Client: The target is the ribosomal subunit interface protein from Ralstonia: MVTHPVEVSFQDVPYSDAIQAAVSRFAARLDRLRCGITRCRAILTSGQATKRGPRCPFTAHIEVEIPGRRLVSDTVSDIDVHVALLGAFQDMVRAMQLAGPGG

The starting nanobody, numbered sequentially, is: QVQLVESGGGSVQAGGSLRLSCAASGNTDIIRAMGWFRQAPGKEREGVAALIIRYGSTYYADSVKGRFTVSLDNAKNTVYLQMNSLKPEDTALYYCAAIGPRPFYDVDDLGDYNYWGQGTQVTVSA

A model of the two together, with the target as the first chain:
């Protein structure tokens, strides 16, 4: 169990218990990669916003706070919300690995 | 390909308020995040506030939390910094900055910001 807030925001996307659970499991994996995480937030949206052209189905976005750092993943949209979520977490793993040890 | 223009700086007495604006032009669809930085004489440039465009997430330096609010007007491609309860310590040159496309970034890292404005001066008298 993680000891920091883990938030999931569903913006124009139906609420899902499965997604909540998946985010919690990914947050626990991030804690094993790097101690000191003070906040983890996942944001799920329908891919649209201010873009011109066809609406993308789903976009996942991860924000992680560590002392002195606020890391953000910029995720590619996917028709499958679980694939979008996995992609965002994989990008966050890369961000945390590249941020260096005590950074 | 993105230009940022700040405005709204000026002089005010302690306890007063100012509202800074940062208008973005050019290829603004590529902007991922916008932030405000400041640099006081003899000090290094430091982050003040940031906003993630697509999601509206906001971040603040501890020294300004509760006093400053960053917001976005998508229709005008303009980010605002509302500065309330100003203190002499807030005196600085304030810069608007923006992050372009990248797979991940740190909103507190000046090196991740691709575009910078010219700065607008804020002076707070005791």
């Amino acid at each position: 169990m993680v000891t920091h807030p883990v938030e999931v925001s569903f913006q124009d996307v139906p609420y899902s218990d499965a997604i909540q659970a998946a985010v919690s499991r990914f947050a626990a994996r991030l804690d094993r990669l790097r101690c000191g995480i003070t906040r983890c937030r996942a944001i799920l949206t329908s891919g649209q916003a201010t873009k011109r052209g066809p609406r993308c189905p789903f976009t996942a976005h991860i924000e992680v706070e560590i002392p002195g750092r606020r890391l953000v993943s910029d995720t590619v949209s996917d028709i499958d919300v679980h694939v979008a979520l996995l992609g965002a977490f994989q990008d966050m793993v890369r961000a945390m690995q590249l941020a260096g040890p005590g950074g | 390909q993105v230009q940022l223009v700040e405005s709204g700086g000026g002089s005010v007495q302690a306890g007063g308020s100012l509202r800074l604006s940062c208008a973005a032009s050019g290829n603004t669809d590529i902007i991922r995040a916008m932030g405000w930085f400041r640099q006081a004489p003899g000090k290094e440039r430091e982050g003040v506030a940031a906003l993630i465009i697509r999601y509206g997430s906001t971040y603040y330096a501890d020294s300004v939390k509760g006093r400053f609010t960053v917001s976005l007007d998508n229709a005008k491609n303009t980010v605002y910094l509302q500065m309330n309860s100003l203190k002499p310590e807030d005196t600085a040159l304030y810069y608007c900055a923006a992050i372009g496309p990248r797979p991940f970034y740190d909103v507190d890292d000046l090196g991740d910001y691709n575009y910078w404005g010219q700065g607008t001066q804020v002076t707070v008298s005791a």

Consultant: All structures and binding changes here are computed predictions, not measurements.

Client: The first candidate changes the binder's Ile52 to Val. In CDR2, the isoleucine packs against the target's His61, Glu63 and Val72.

Consultant: Predicted affinity is lower, and no reliable pose emerges. Valine is one carbon shorter and may, in these surroundings, leave a gap against the target's strands.

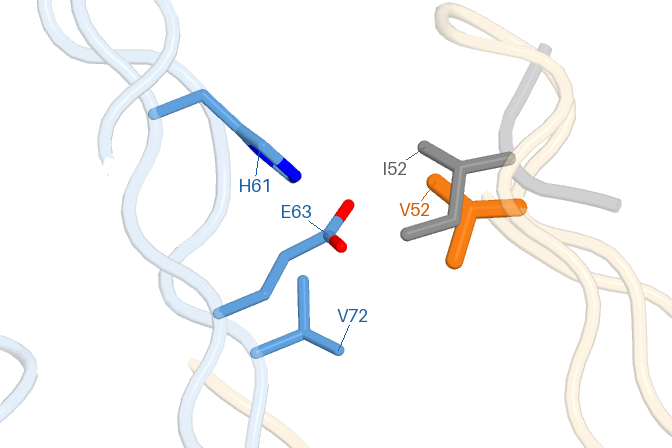
Ile52 to Val near target His61, Glu63 and Val72, with the old side chain gray, the new one orange and the target blue. Only one of the repeated predictions is pictured each time, with dashes for its possible hydrogen bonds; a bond that most other predictions lack is treated as absent in the text.

Client: What about Ser57 to Tyr with Asp106 to Tyr? Ser57 hydrogen-bonds to target Arg41 and Glu63; Asp106, in CDR3, touches target Leu71 and forms a salt bridge with Arg69.

Consultant: The calculation strongly disfavors the pair and cannot place the binder with confidence. Crowding at 57 or the lost charge at 106 could be responsible.

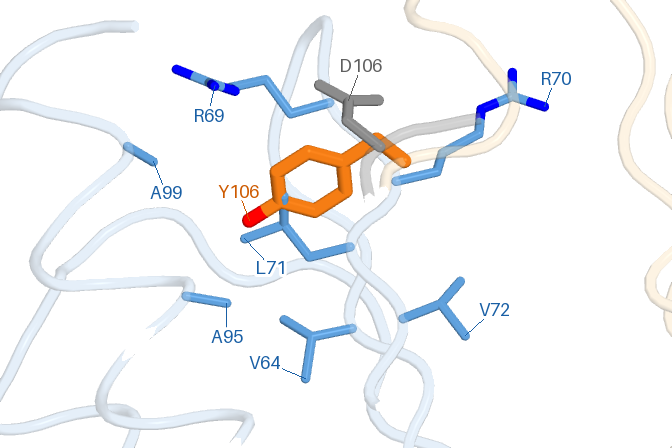
Asp106 to Tyr, overlaid on the earlier pose, near target Arg69, Arg70 and Leu71.

Client: Next is Pro103 to His with Asp106 to Gln. Pro103 shares a backbone hydrogen bond with target Asp74.

Consultant: This candidate is inferior by the score, and its pose is uncertain. Glutamine cannot form a salt bridge, though losing proline's rigidity may matter too.

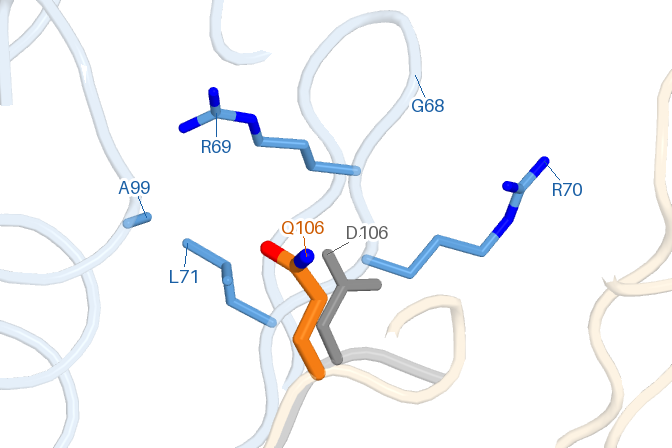
Asp106 to Gln beside target Arg69, Arg70 and Leu71.

Client: And Asp106 to Gln with Val107 to Pro? The valine's backbone hydrogen-bonds to that of target Arg70.

Consultant: The modelled interface deteriorates sharply, leaving no dependable pose. Proline lacks a backbone NH and could disrupt that pairing, on top of the missing charge.

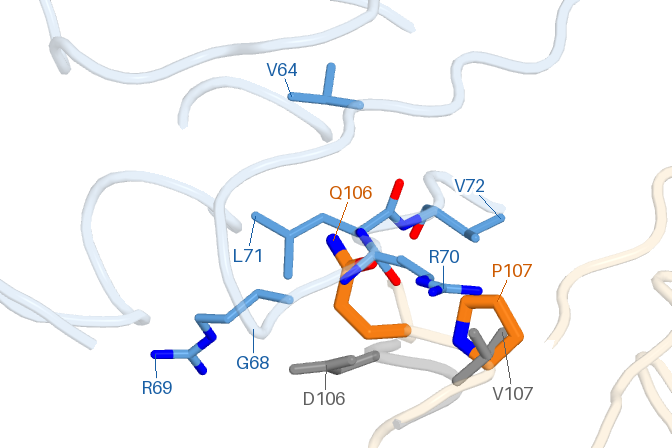
Asp106 to Gln and Val107 to Pro, overlaid on the earlier pose, near target Arg69, Arg70 and Leu71.

Client: In CDR2, consider Arg54 to Leu with Tyr55 to Ile. Arg54 grazes target Thr59 and Thr75, while Tyr55 rests on Ile43, Thr45 and His61.

Consultant: This is expected to be a much weaker binder, with no settled pose. Two greasy side chains may suit this largely polar surface poorly, but their effects cannot be separated.

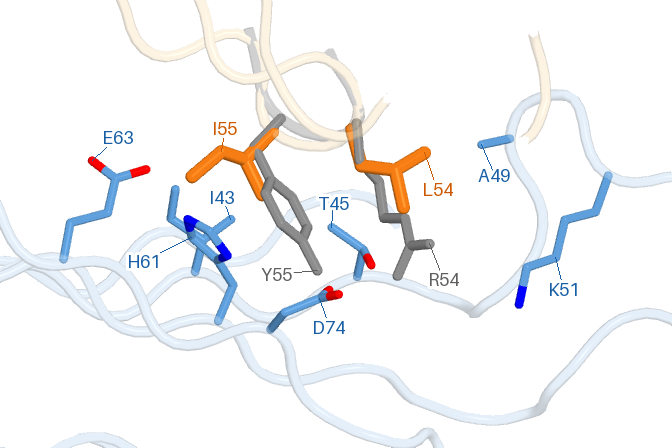
Arg54 to Leu and Tyr55 to Ile, overlaid on the earlier pose, near target Ile43, Thr45 and His61.

Client: What does Phe104 to Tyr do? This CDR3 ring lies against Arg94, Ala95 and Leu98 on a target helix.

Consultant: The modelled interface improves, making this the current lead. Tyrosine keeps those contacts and adds target Asp91, although binder Ile52 loses touch with His61. The hydroxyl probably suits the polar edge of the patch.

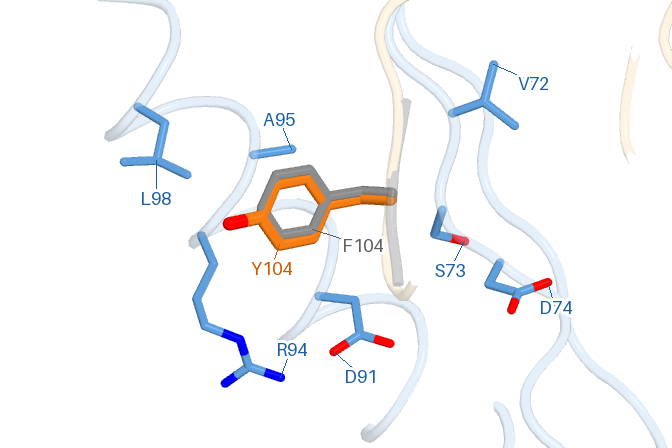
Phe104 to Tyr against target Asp91, Arg94, Ala95 and Leu98.

Client: Then Tyr59 to Leu? The tyrosine hydrogen-bonds to target Glu63 and packs against Glu65 and Arg70.

Consultant: Predicted affinity is far lower, and the binder's placement becomes doubtful. Leucine offers neither a hydroxyl nor a flat ring, both of which plausibly suit these charged neighbors.

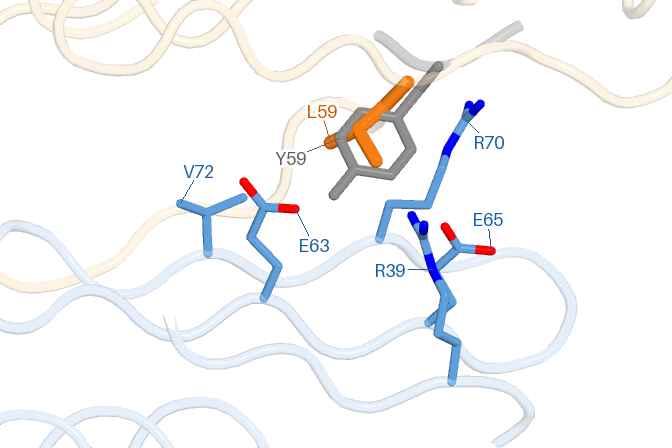
Tyr59 to Leu near target Glu63, Glu65 and Arg70.

Client: Now Ile52 to Val with Tyr55 to Ser. In the current lead, Ile52 touches target Val72; Tyr55 contacts Ile43 and His61 and hydrogen-bonds to Thr75.

Consultant: The calculation favors this pair, and both mutations carry forward. Val52 still meets Val72, while Ser55 keeps Ile43 and gains a hydrogen bond to Glu63. Elsewhere, binder Arg32 adds packing on target Asp74, while binder Tyr104 and Asp108 lose some. Since Val52 alone was disfavored earlier, serine is the likelier contributor, though the background has changed too.

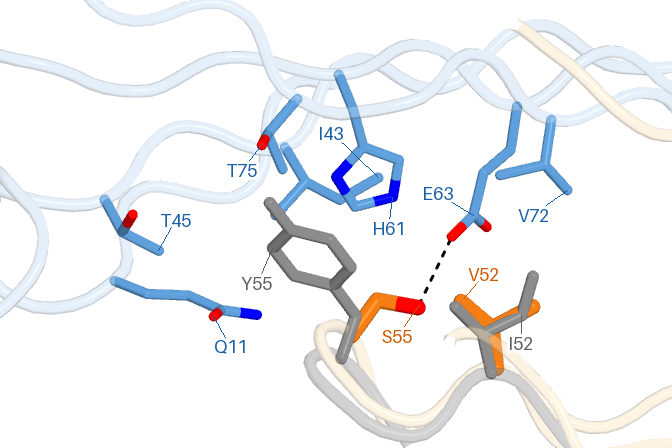
Ile52 to Val and Tyr55 to Ser near target Ile43, His61, Glu63 and Val72.

Client: How about Asp106 to Met alone? Besides contacting target Arg69 and Leu71, the aspartate now hydrogen-bonds to Arg70's backbone.

Consultant: It is far inferior by the score, with no credible pose. This isolates position 106 and suggests that hydrophobic packing cannot replace a carboxylate beside two arginines.

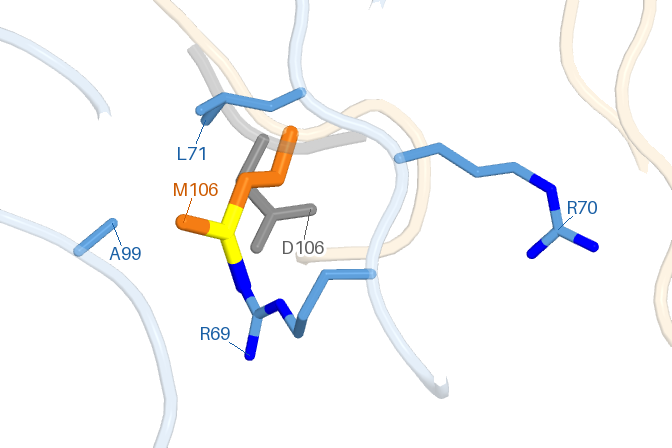
Asp106 to Met near target Arg69, Arg70 and Leu71.

Client: Next, Pro103 to Arg with Asp108 to Thr. Pro103 has its backbone bond to target Asp74; Asp108 forms a salt bridge and a hydrogen bond with Arg70.

Consultant: Predicted affinity is higher, so this becomes the current lead. Arg103 keeps the backbone bond and adds a salt bridge to target Asp91, despite the like-charged Arg94 nearby. Thr108 touches target Arg69 and bonds to Gly68's backbone. Binder Thr58 gains a backbone bond to Arg70 and Tyr104 regains Asp91, but Tyr59 loses its contacts. The new salt bridge may help, though neither mutation is tested alone.

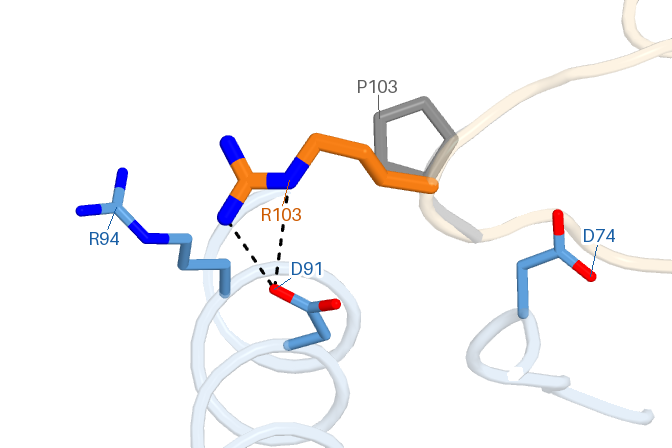
Pro103 to Arg near target Asp74, Asp91 and Arg94.

Client: What of Tyr104 to Glu with Asp106 to Gln? The ring covers target Asp91, Arg94, Ala95 and Leu98, and Asp106 still pairs with Arg69.

Consultant: A much weaker binder is expected, and the pose is unresolved. Beyond the lost salt bridge, glutamate would put a charge against nonpolar Ala95 and Leu98.

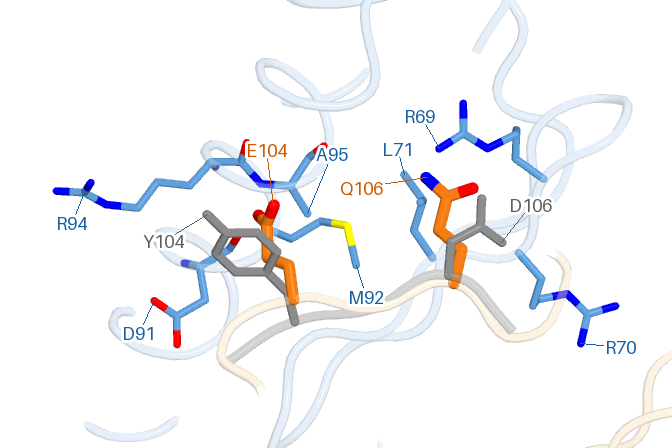
Tyr104 to Glu and Asp106 to Gln, overlaid on the earlier pose, near target Arg69, Asp91, Arg94 and Ala95.

Client: And Tyr104 to Phe with Thr108 to Leu? Tyr104 sits on that helix, and Thr108 contacts target Gly68 and Arg69.

Consultant: This candidate is superior by the score and takes over as the current lead. Phe104 gives up Asp91 but holds the other helix contacts, and Leu108 packs on target Arg70. Binder Tyr59 recovers its contacts, while Thr58 loses its bond. Leucine may suit arginine's aliphatic stem, and with Arg103 engaging Asp91, the hydroxyl at 104 may be dispensable.

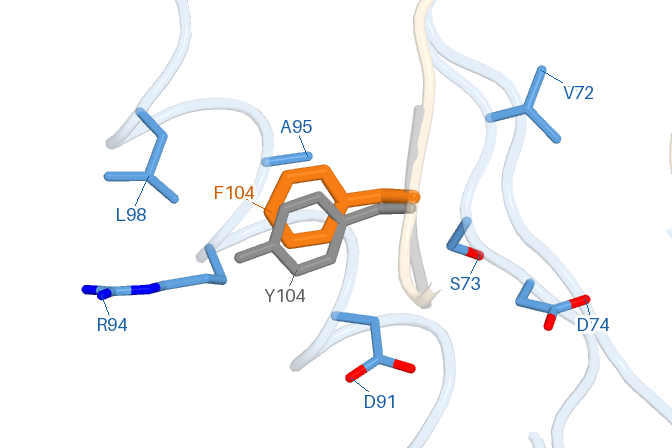
Tyr104 to Phe beside target Asp91, Arg94, Ala95 and Leu98.

Client: Consider Phe104 to Asp with Tyr105 to Trp. Phe104 lies on the target helix; Tyr105 packs on target Val72 and pairs with its backbone.

Consultant: The pair is heavily disfavored by the calculation, with no trustworthy pose. Aspartate probably cannot cover the nonpolar patch, and tryptophan's bulk could disturb the backbone pairing.

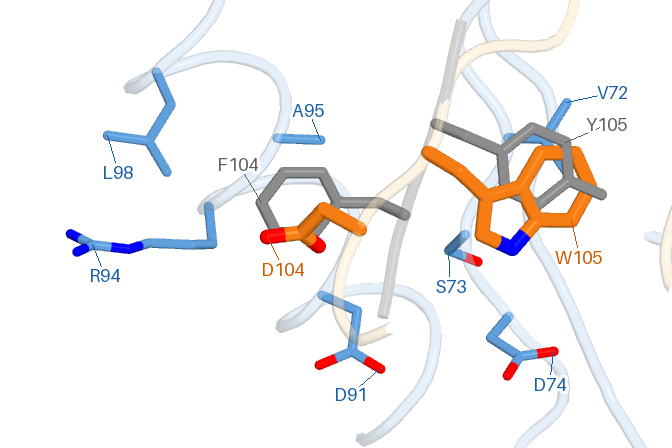
Phe104 to Asp and Tyr105 to Trp, overlaid on the earlier pose, near target Val72, Arg94, Ala95 and Leu98.

Client: What happens with Arg54 to Asp? The arginine now rests on target His61 and Thr75.

Consultant: Predicted affinity is about the same, and the current lead stays. Asp54 only brushes target Gln11, His61 and Thr75. Tolerating a charge reversal suggests this position contributes little.

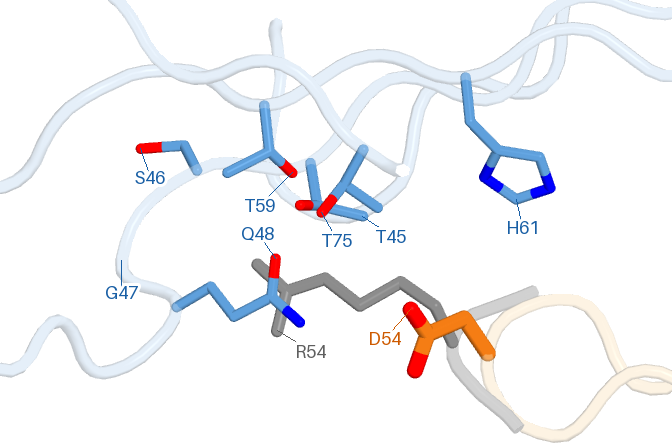
Arg54 to Asp near target Thr59, His61 and Thr75.

Client: And Ser55 to His? The serine touches target Ile43 and hydrogen-bonds to Glu63.

Consultant: The modelled interface deteriorates markedly. Histidine packs on Ile43 and His61 but loses the Glu63 bond. Binder Arg32 also loses packing on target Asp74, and Asp106 a salt bridge with Arg70. A small hydroxyl side chain seems to fit better than a ring.

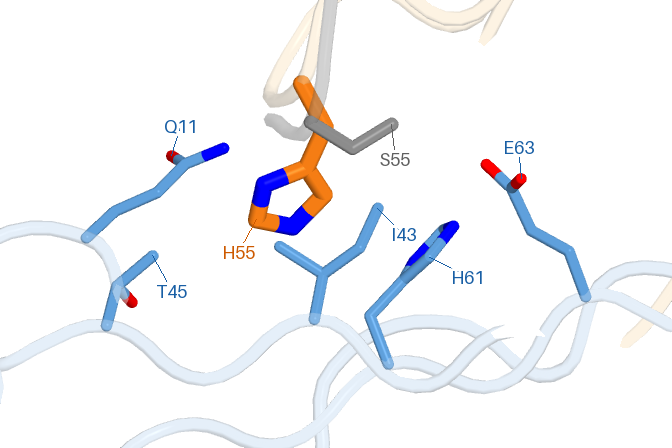
Ser55 to His near target Ile43, His61 and Glu63.

Client: Next is Phe104 to Met with Asp106 to Gln. Phe104 covers target Arg94, Ala95 and Leu98; Asp106 forms salt bridges with both Arg69 and Arg70.

Consultant: By the score, this is greatly inferior. Met104 shifts to target Leu71, Ser73, Met92 and Ala95, while Gln106 merely packs on Arg69 and Leu71. Binder Asp109 loses its salt bridge to Arg69, and binder Lys65 nears the like-charged Arg70. Poorer charge pairing is a likely cause, though the missing ring may contribute.

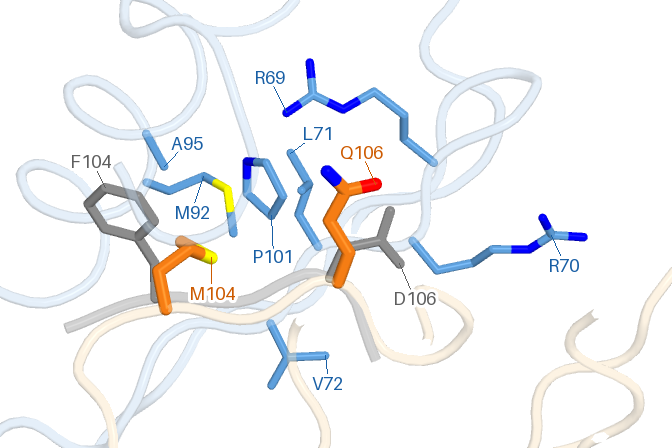
Phe104 to Met and Asp106 to Gln near target Arg69, Leu71, Met92 and Ala95.

Client: What about Asp106 to Lys, at that same pair of target arginines?

Consultant: Predicted affinity falls steeply, and no convincing pose remains. Lysine presumably turns attraction into repulsion.

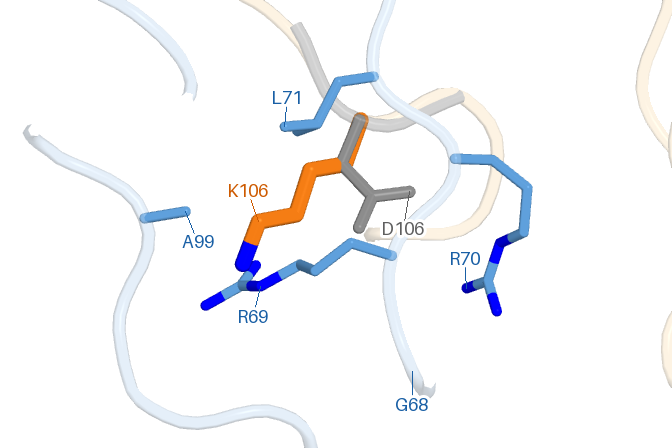
Asp106 to Lys, overlaid on the earlier pose, near target Arg69 and Arg70.

Client: And Ser55 to Tyr with Arg103 to Asn? Ser55 bonds to target Glu63, while Arg103 contacts Asp74, Asp91 and Arg94.

Consultant: This is expected to bind much more weakly, and its pose is uncertain. It probably forfeits both serine's hydrogen bond and the Asp91 salt bridge, so neither mutation takes the blame alone.

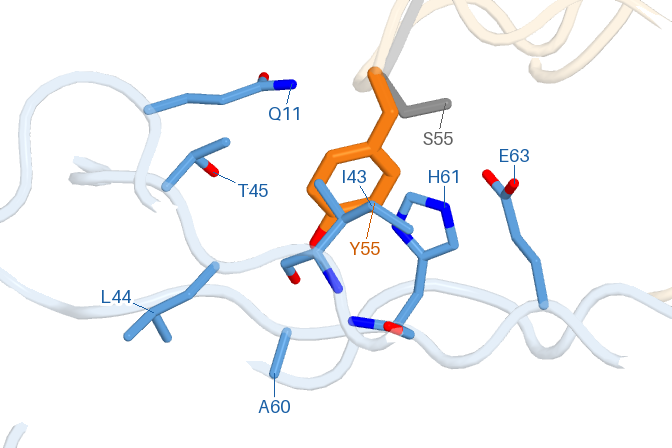
Ser55 to Tyr, overlaid on the earlier pose, near target Ile43, His61 and Glu63.

Client: Which design comes out best?

Consultant: The current lead, which carries Ile52 to Val, Tyr55 to Ser, Pro103 to Arg and Asp108 to Leu. Its interface is confidently modelled, and its predicted affinity is far higher than the starting design's.

Its sequence is: QVQLVESGGGSVQAGGSLRLSCAASGNTDIIRAMGWFRQAPGKEREGVAALVIRSGSTYYADSVKGRFTVSLDNAKNTVYLQMNSLKPEDTALYYCAAIGPRRFYDVLDLGDYNYWGQGTQVTVSA

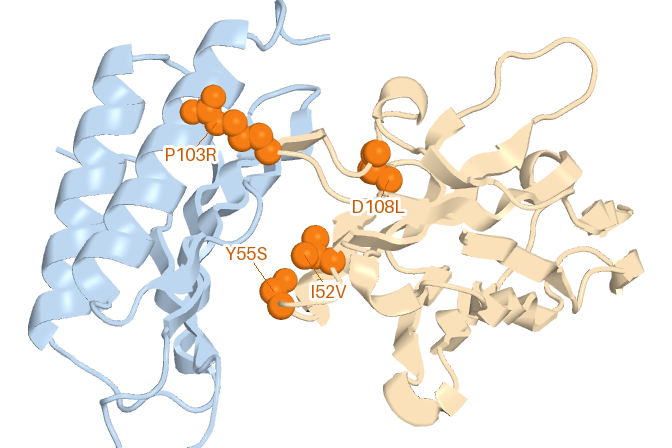
The final complex, with the target pale blue, the binder pale orange and the changed side chains as orange spheres.

Client: So what does this target want from a binder?

Consultant: The predictions favor a CDR3 whose backbone pairs with target Arg70, Val72 and Asp74 through binder positions 107, 105 and 103. The clearest side-chain preference is aspartate at 106, facing target Arg69 and Arg70, with binder Asp109 alongside. Position 104 suits an aromatic ring against the helix. Arginine at 103, reaching target Asp91, and leucine at 108 are favored, though only in paired mutations.

Elsewhere, binder Arg32 pairs with target Asp74, and the hydroxyls of binder Ser55, Ser57 and Tyr59 converge on target Glu63. Position 54 accepts either charge, and valine at 52 depends on context. The predictions argue against neutral or positive residues at 106, histidine at 55 and leucine at 59, and less directly against acids at 104 and proline at 107.